User: Which surface of the target does this binder cover? The target is the putative transcription factor YdeB from Bacillota, possibly just one domain of it, and the binder is an 81-residue minibinder.

Target sequence: MFEIGDNIVYPMQGAGVIESIIEKEIQGDVQQYFVIRLLIKKMEVMIPISRMDQSKIRLVVNSQTLEDVLQIFHNGRSDLSLPYKERFKMNTEKMRTGSIKDGAEVVRDLMRIDKEKSLNSSEKQMLGNAKKILISELELIKGITETQAKELLLQN

Starting binder: MKYKEIALEMFGDPALLIKFLDDGSFEVWFDDGDGLESPVNPSEDSKKKFDAILKADDEDKLKEWAIENLGKPVKIRKIKQ

The two are predicted to dock like this:
């Protein structure tokens, strides 16, 4: 059950905080909504309380899980030999899971490829989005600035 | 208003939907691209800028607003009334 003040992740959209509950009539329906402030977007998303259990929204991971993920991010191996089409499909699927581990692997692998050769525009956009999402969760878990979170993701 | 909806389509299938109502007002909705549409509550400052952009039908300023608030849209789709 989600509560006001919870730090959450909205898959593909990034981390946020449940700021309040409001009642609002929209399109003839009066419902209660969680008002969620996303770190990446300057808008508050309102989700009906009744729809939260059916959503893919999750709480941010705990500190131990984060440390395990950062270990995988820094020290895990990448298969940089995959052809572009297979790599893009795999990374797209990982991004859709909302898993911090899968997101971290996308960032790690694309950063390593970009270091050896320039990514194409679709992969640059995916990397940028994946980074922003991961950074936003880091900010909330550790209570740090965006700049400090970016420093945790520096490679070599 | 000559549109009933403007969609700001983003990379990876999410979209911001601007739905115009009969009384001349609008609602902002977020389509996450995975089957969930949610109302959006823009700040009062963003709402004022957004209203001015929509009244002027200024697509370039709409893109600028989206970049600052959401991310770069890949397509802006306008649906007429």
């Amino acid at each position: 059950m989600f509560e006001i003040g919870d730090n959450i992740v909205y898959p593909m959209q990034g981390a946020g905080v449940i700021e309040s509950i409001i009642e609002k009539e929209i399109q003839g329906d009066v419902q209660q909504y969680f008002v969620i402030r996303l770190l990446i977007k300057k808008m508050e998303v309102m989700i009906p309380i009744s729809r939260m259990d059916q959503s893919k929204i999750r709480l941010v991971v705990n500190s131990q899980t984060l440390e395990d993920v950062l270990q995988i991010f820094h020290n895990g191996r990448s298969d940089l030999s995959l052809p572009y089409k297979e790599r893009f499909k795999m990374n797209t699927e990982k991004m859709r899971t909302g898993s911090i581990k899968d997101g971290a692997e996308v960032v790690r692998d694309l950063m390593r490829i970009d270091k050896e050769k320039s990514l194409n525009s679709s992969e640059k956009q995916m990397l940028g989005n994946a980074k922003k999402i991961l950074i936003s969760e880091l900010e909330l878990i550790k209570g740090i600035t965006e700049t400090q979170a970016k420093e945790l993701l520096l490679q070599n | 208003m000559k549109y009933k909806e403007i969609a700001l389509e983003m990379f990876g299938d999410p979209a911001l939907l601007i739905k115009f109502l009969d009384d001349g007002s609008f609602e902002v909705w977020f389509d996450d691209g995975d089957g969930l549409e949610s109302p959006v509550n823009p700040s009062e400052d963003s709402k004022k800028k957004f209203d001015a952009i929509l009244k002027a039908d200024d697509e370039d300023k709409l893109k600028e607003w989206a970049i600052e608030n959401l991310g770069k849209p890949v397509k802006i789709r306008k649906i007429k009334q």

Reply: It covers a strand edge at target Glu44 and Met46, a neighbouring patch around Tyr10, Lys41 and Met43, and a helical surface bearing Arg96, Gln125 and Met126. Nothing here is measured: the structures and all effects on binding are a model's predictions. Each step changes binder residues in the parent sequence, meaning the best design so far, and is compared with it.

User: What does Phe11→Glu/Val40→Lys do?

Reply: Computed binding goes down sharply. In the parent sequence, loop residue Phe11 rests against target Gln125 and Met126, and strand residue Val40 against target Met43. The variant has no reliable placement. Putting charges against methionines is plausibly costly, though either change could be responsible.

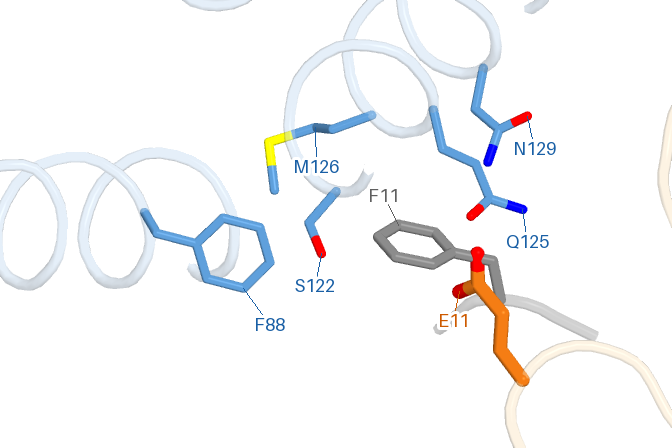
Phe11→Glu overlaid on the parent pose near target Phe88, Gln125 and Met126, with the old side chain gray, the new one orange and target residues blue. Here and below, any dashes link polar atoms that lie close in one sampled model; the discussion ignores those that don't recur across predictions.

User: And Asp34→Glu/Val40→Leu?

Reply: Computed binding goes down. Binder Asp34 forms a salt bridge from its loop to target Lys56, while Val40 meets target Met43. Both changes keep the chemistry and add a carbon, so fit may matter here, but the new contacts are uncertain.

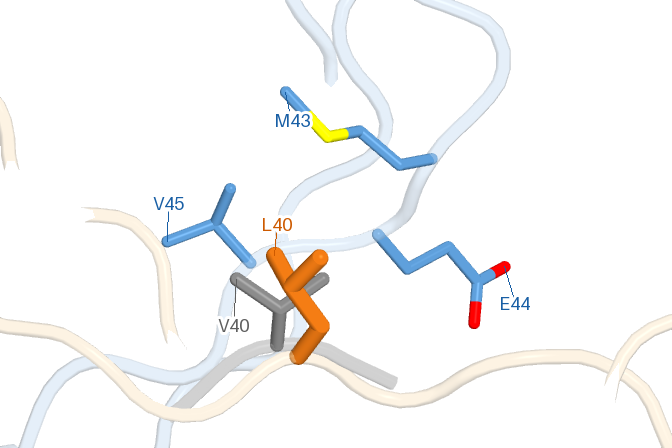
Val40→Leu beside target Met43, Glu44 and Val45.

User: What about Lys19→Ile/Val40→Leu?

Reply: This step takes computed binding far down. Lys19, on the binder's second strand, only grazes target Gln27, and the variant cannot be placed with confidence. Since the previous step shares Leu40, Ile19 seems costlier than Glu34, for reasons the contacts don't reveal.

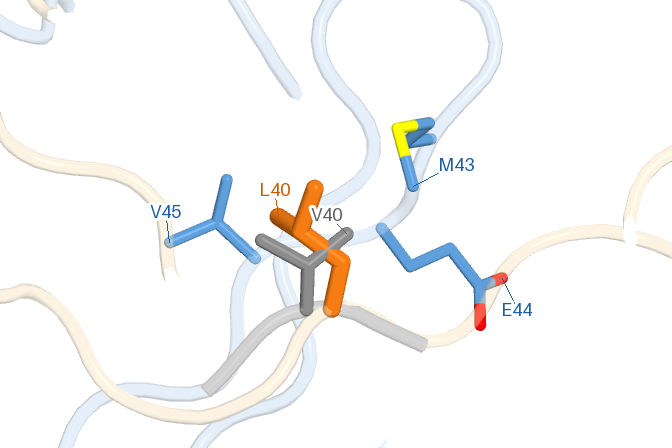
Val40→Leu overlaid on the parent pose, with target Met43, Glu44 and Val45.

User: How does Phe11→Lys/Val40→Lys fare?

Reply: Computed binding drops steeply, and no dependable complex emerges. The nonpolar side chains facing target Met126 and Met43 are again replaced. Either charge at binder position 11 fares poorly, but both variants carry Lys40, which alone might explain the losses.

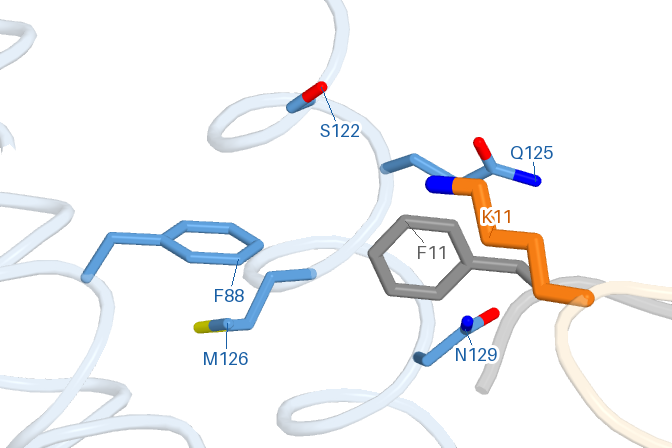
Phe11→Lys overlaid on the parent pose, near target Phe88, Gln125 and Met126.

User: What happens with Phe11→Gln/Asn69→Glu?

Reply: Computed binding falls. Asn69, on the binder's second helix, lies against target Lys42 and shares a backbone hydrogen bond with it. Glutamate could in principle suit that lysine, whereas glutamine lacks Phe11's broad ring. Without a trustworthy structure, the lost ring is only a suspect.

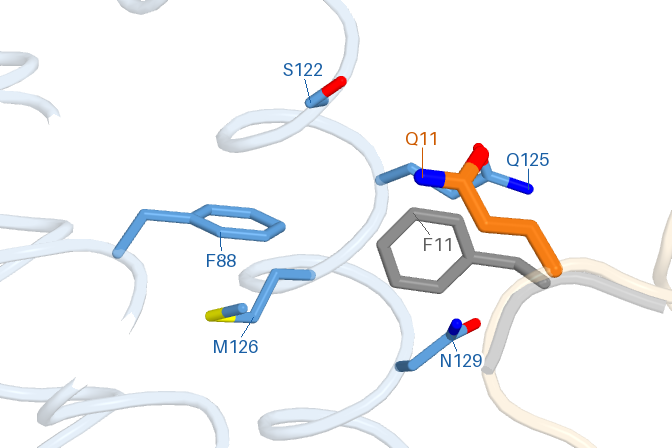
Phe11→Gln overlaid on the parent pose, near target Gln125, Met126 and Asn129.

User: And Asp13→Glu/Leu70→Gln?

Reply: Computed binding goes down a long way. Binder Asp13, in a loop, pairs with target Arg96, and helical Leu70 leans on target Lys41 and Met43. The new arrangement is unresolved, but a longer acid may shift the salt bridge, and an amide may suit those greasy side-chain stems poorly.

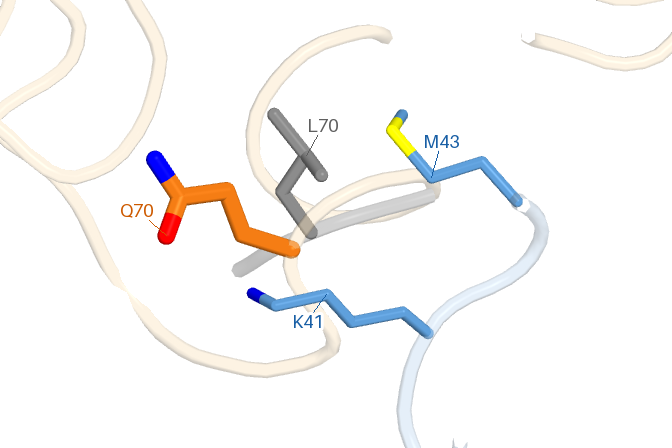
Leu70→Gln beside target Lys41 and Met43.

User: What comes of Val40→Glu/Pro42→Leu?

Reply: A large fall in computed binding, with no settled position for the binder. Its loop residue Pro42 has no lasting target contact to lose. An acid replacing Val40 against target Met43 seems the likelier cause, although this step doesn't separate the two.

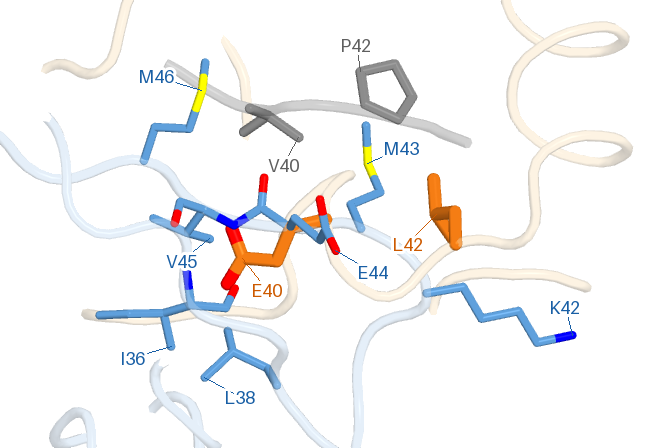
Val40→Glu/Pro42→Leu overlaid on the parent pose, with target Lys42, Met43, Glu44 and Val45.

User: How about Phe11→Ile/Gly35→Gln?

Reply: Computed binding goes down heavily, leaving the geometry uncertain. Isoleucine is hydrophobic but may not cover target Gln125 and Met126 as the ring does. Binder Gly35 makes no consistent contact, yet its loop may need backbone angles that glycine adopts most easily.

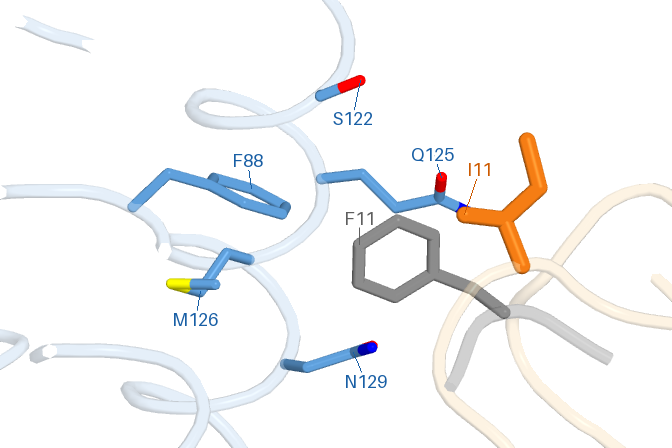
Phe11→Ile near target Phe88, Gln125 and Met126.

User: What does Leu16→His/Phe30→Ile give?

Reply: Much lower computed binding. Phe30, on the binder's third strand, sits against target Tyr10, Gln13 and Lys41, while Leu16 on the second brushes target Met43. The variant's contacts can't be assigned. A polar histidine, or isoleucine's branch close to the backbone, may fit this patch badly.

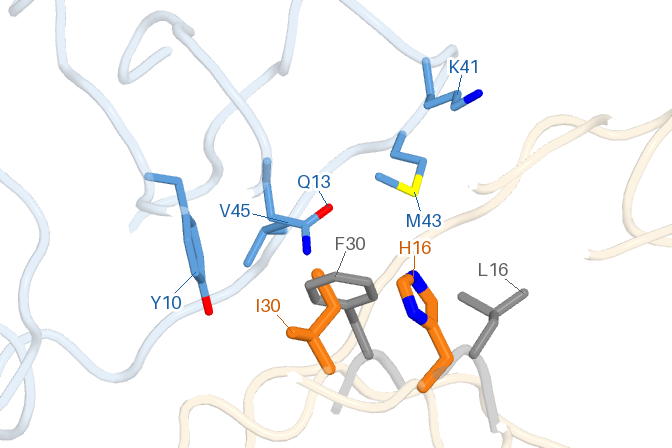
Leu16→His/Phe30→Ile with target Tyr10, Gln13, Lys41 and Met43.

User: And Leu36→Glu/Pro39→Ile?

Reply: Computed binding goes down sharply, so the start remains the parent sequence. Binder Pro39 nestles against target Ile26, Tyr33 and Met46, making a backbone hydrogen bond to Met46. Binder Leu36 skims target Tyr10, Arg51 and Ser55. No clear pose results; losing proline's shape may disturb the strand pairing.

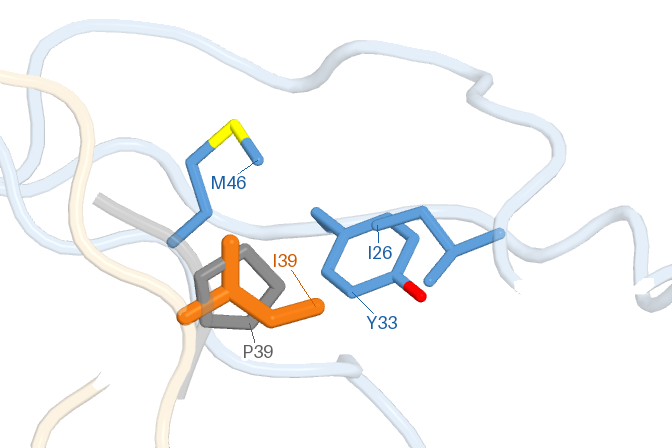
Pro39→Ile among target Ile26, Tyr33 and Met46.

User: What about Asn41→Arg/Lys72→Glu?

Reply: Computed binding goes up greatly, and this becomes the parent sequence. On the binder's fourth strand, Arg41 keeps Asn41's backbone hydrogen bond to target Glu44 and adds a salt bridge to it. In a binder loop, Lys72 has no regular partner, whereas Glu72 pairs with target Lys41.

Binder Pro39 also trades target Ile26 for Lys24, and binder Trp29 and Leu70 lose touch with target Gln27 and Met43, respectively. Matching charges probably drives the gain, though neither change can be credited alone.

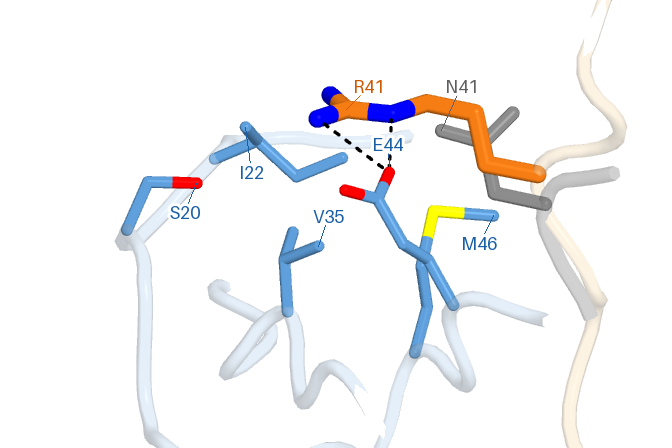
Asn41→Arg near target Val35, Glu44 and Met46.

User: How does Asp32→Phe/Glu68→Asp compare?

Reply: Computed binding stays about level, and neither change is kept. In its loop, Phe32 gives up Asp32's hydrogen bond to target Tyr10 and spreads across target Tyr10, Gln13 and Val45, while binder Phe30 loses Tyr10 and Val45. Helical Asp68 turns a faint contact with target Lys42 into a hydrogen bond involving the backbone. Gains and losses may cancel.

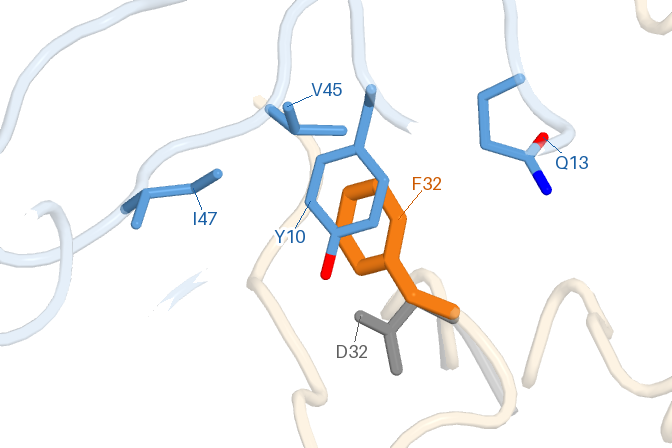
Asp32→Phe beside target Tyr10, Gln13 and Val45.

User: And Asp32→Tyr/Gly35→Ser?

Reply: Computed binding goes far down. Tyr32 retains a hydrogen bond to target Tyr10, but Ser35 loses the backbone hydrogen bond that Gly35 now makes to target Arg51. Binder Phe30 also comes away from target Tyr10, Met43 and Val45. Since the previous step tolerates a ring at 32, suspicion falls on serine or on tyrosine's extra hydroxyl.

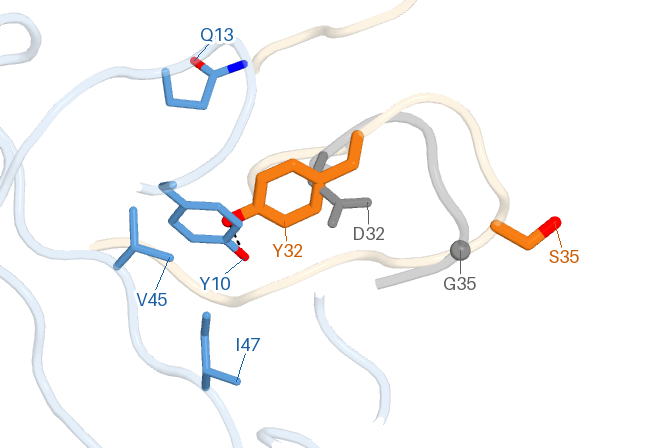
Asp32→Tyr/Gly35→Ser with target Tyr10, Gln13, Val45 and Ile47.

User: What does Asp13→Gly/Pro42→Leu do?

Reply: Computed binding goes up, and both changes carry forward. By now Asp13 only grazes target Arg96, so glycine sacrifices little. Leu42 lightly reaches target Lys42 and Met43, where proline makes no stable contact. Such small differences don't explain the gain well, but they support Glu40 as the problem in the earlier pairing with Leu42.

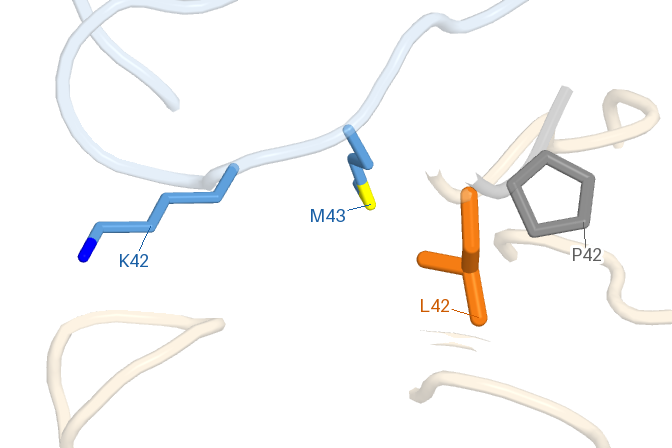
Pro42→Leu beside target Lys42 and Met43.

User: What happens with Gly13→Tyr/Phe30→Leu?

Reply: Computed binding rises, giving a new parent sequence. Tyr13 lies against target Arg96, offering an aromatic surface that suits arginine and that glycine lacks. Leu30 keeps target Tyr10, Gln13 and Met43, leaves Lys41 and touches Val45. Binder Phe11 also gains target Met12, Met95 and Asn129, suggesting closer seating, which either change could allow.

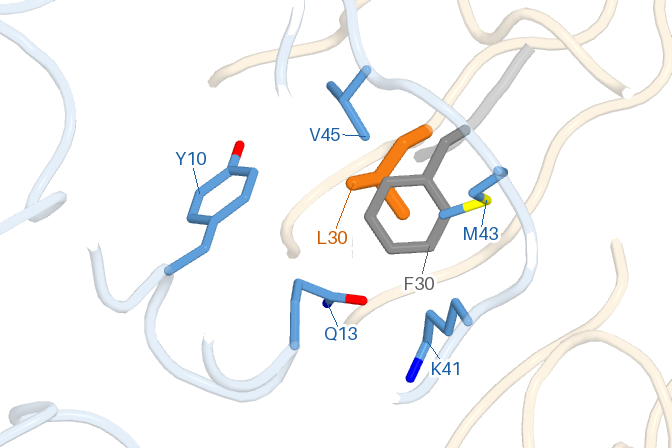
Phe30→Leu among target Tyr10, Gln13, Met43 and Val45.

User: How about Leu36→Asp/Asn69→Trp?

Reply: Computed binding goes down. Loop residue Leu36 now rests on target Arg51, and Asp36 finds no lasting partner despite its complementary charge. Trp69 keeps the backbone bond to target Lys42 and leans against it, but binder Asp32 loses its hydrogen bond to target Tyr10, and binder Leu70 leaves target Lys41. The added ring apparently fails to compensate.

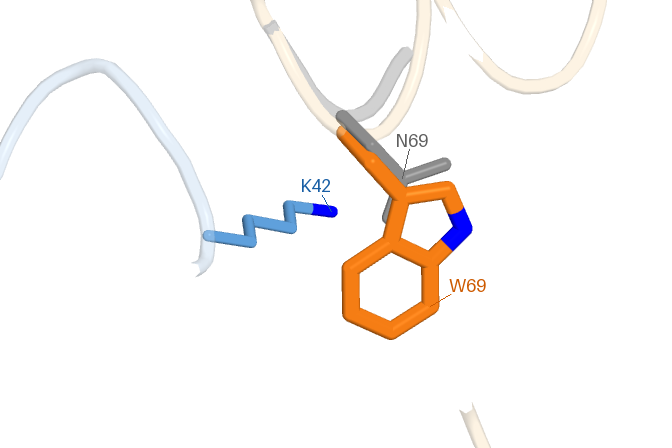
Asn69→Trp beside target Lys42.

User: And Leu36→Phe/Leu70→Ile?

Reply: Computed binding drops steeply. Phe36 adds target Pro48 to Arg51, and Ile70 adds target Met43 to Lys41. Elsewhere, however, binder Met10, Tyr13 and Leu30 lose target Lys41, Arg96 and Met43, respectively. The new shapes may gain local contact by nudging the rest of the binder out of position.

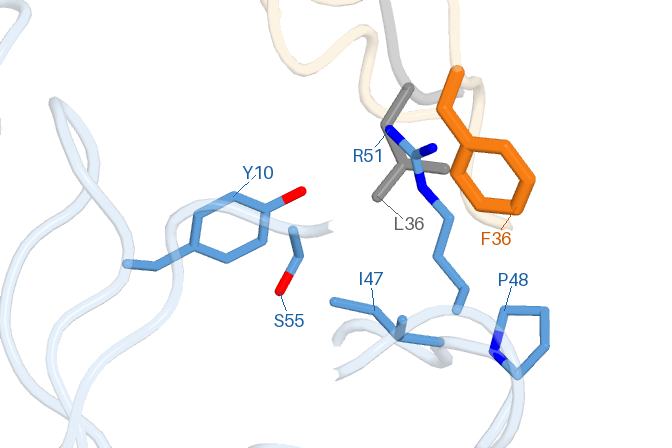
Leu36→Phe near target Tyr10, Pro48, Arg51 and Ser55.

User: Which design ranks best overall?

Reply: The one carrying Asp13→Tyr/Phe30→Leu/Asn41→Arg/Pro42→Leu/Lys72→Glu relative to the start. Its computed binding is far higher, and its interface is predicted with confidence.

Final binder: MKYKEIALEMFGYPALLIKFLDDGSFEVWLDDGDGLESPVRLSEDSKKKFDAILKADDEDKLKEWAIENLGEPVKIRKIKQ

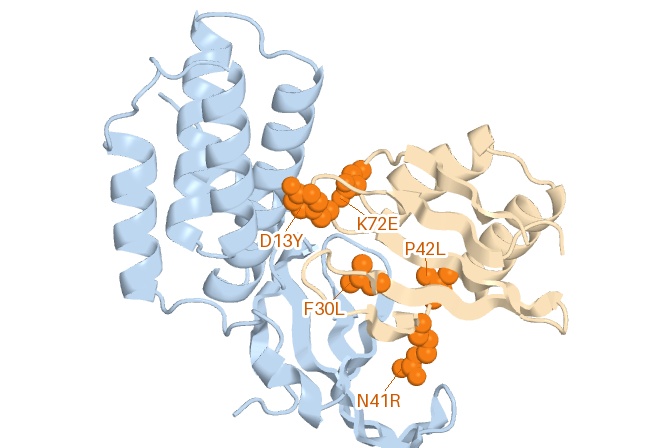
The whole final complex, with the target pale blue, the binder pale orange and side chains differing from the start as orange spheres.

User: What does this target want from a binder?

Reply: The predictions favor a strand that pairs with target Met46 and Glu44 through binder Pro39 and Arg41, with compact, nonpolar Val40 against target Met43. They also favor matched charges: binder Arg41 with target Glu44, binder Glu72 with target Lys41, and binder Asp34 with target Lys56 and Arg96.

On the helical surface they favor aromatics, with binder Phe11 among target Phe88, Met95 and Met126, and binder Tyr13 against target Arg96. Leucine suits binder position 30 by target Tyr10, position 36 by target Arg51, and position 70 by target Lys41.

They argue against charged or longer side chains at binder position 40, and against replacing its Phe11, Gly35, Leu36, Pro39, Asn69 or Leu70, although paired changes leave each individual preference an inference. Above all, they caution against bulk that wins a nearby contact while costing others across the interface.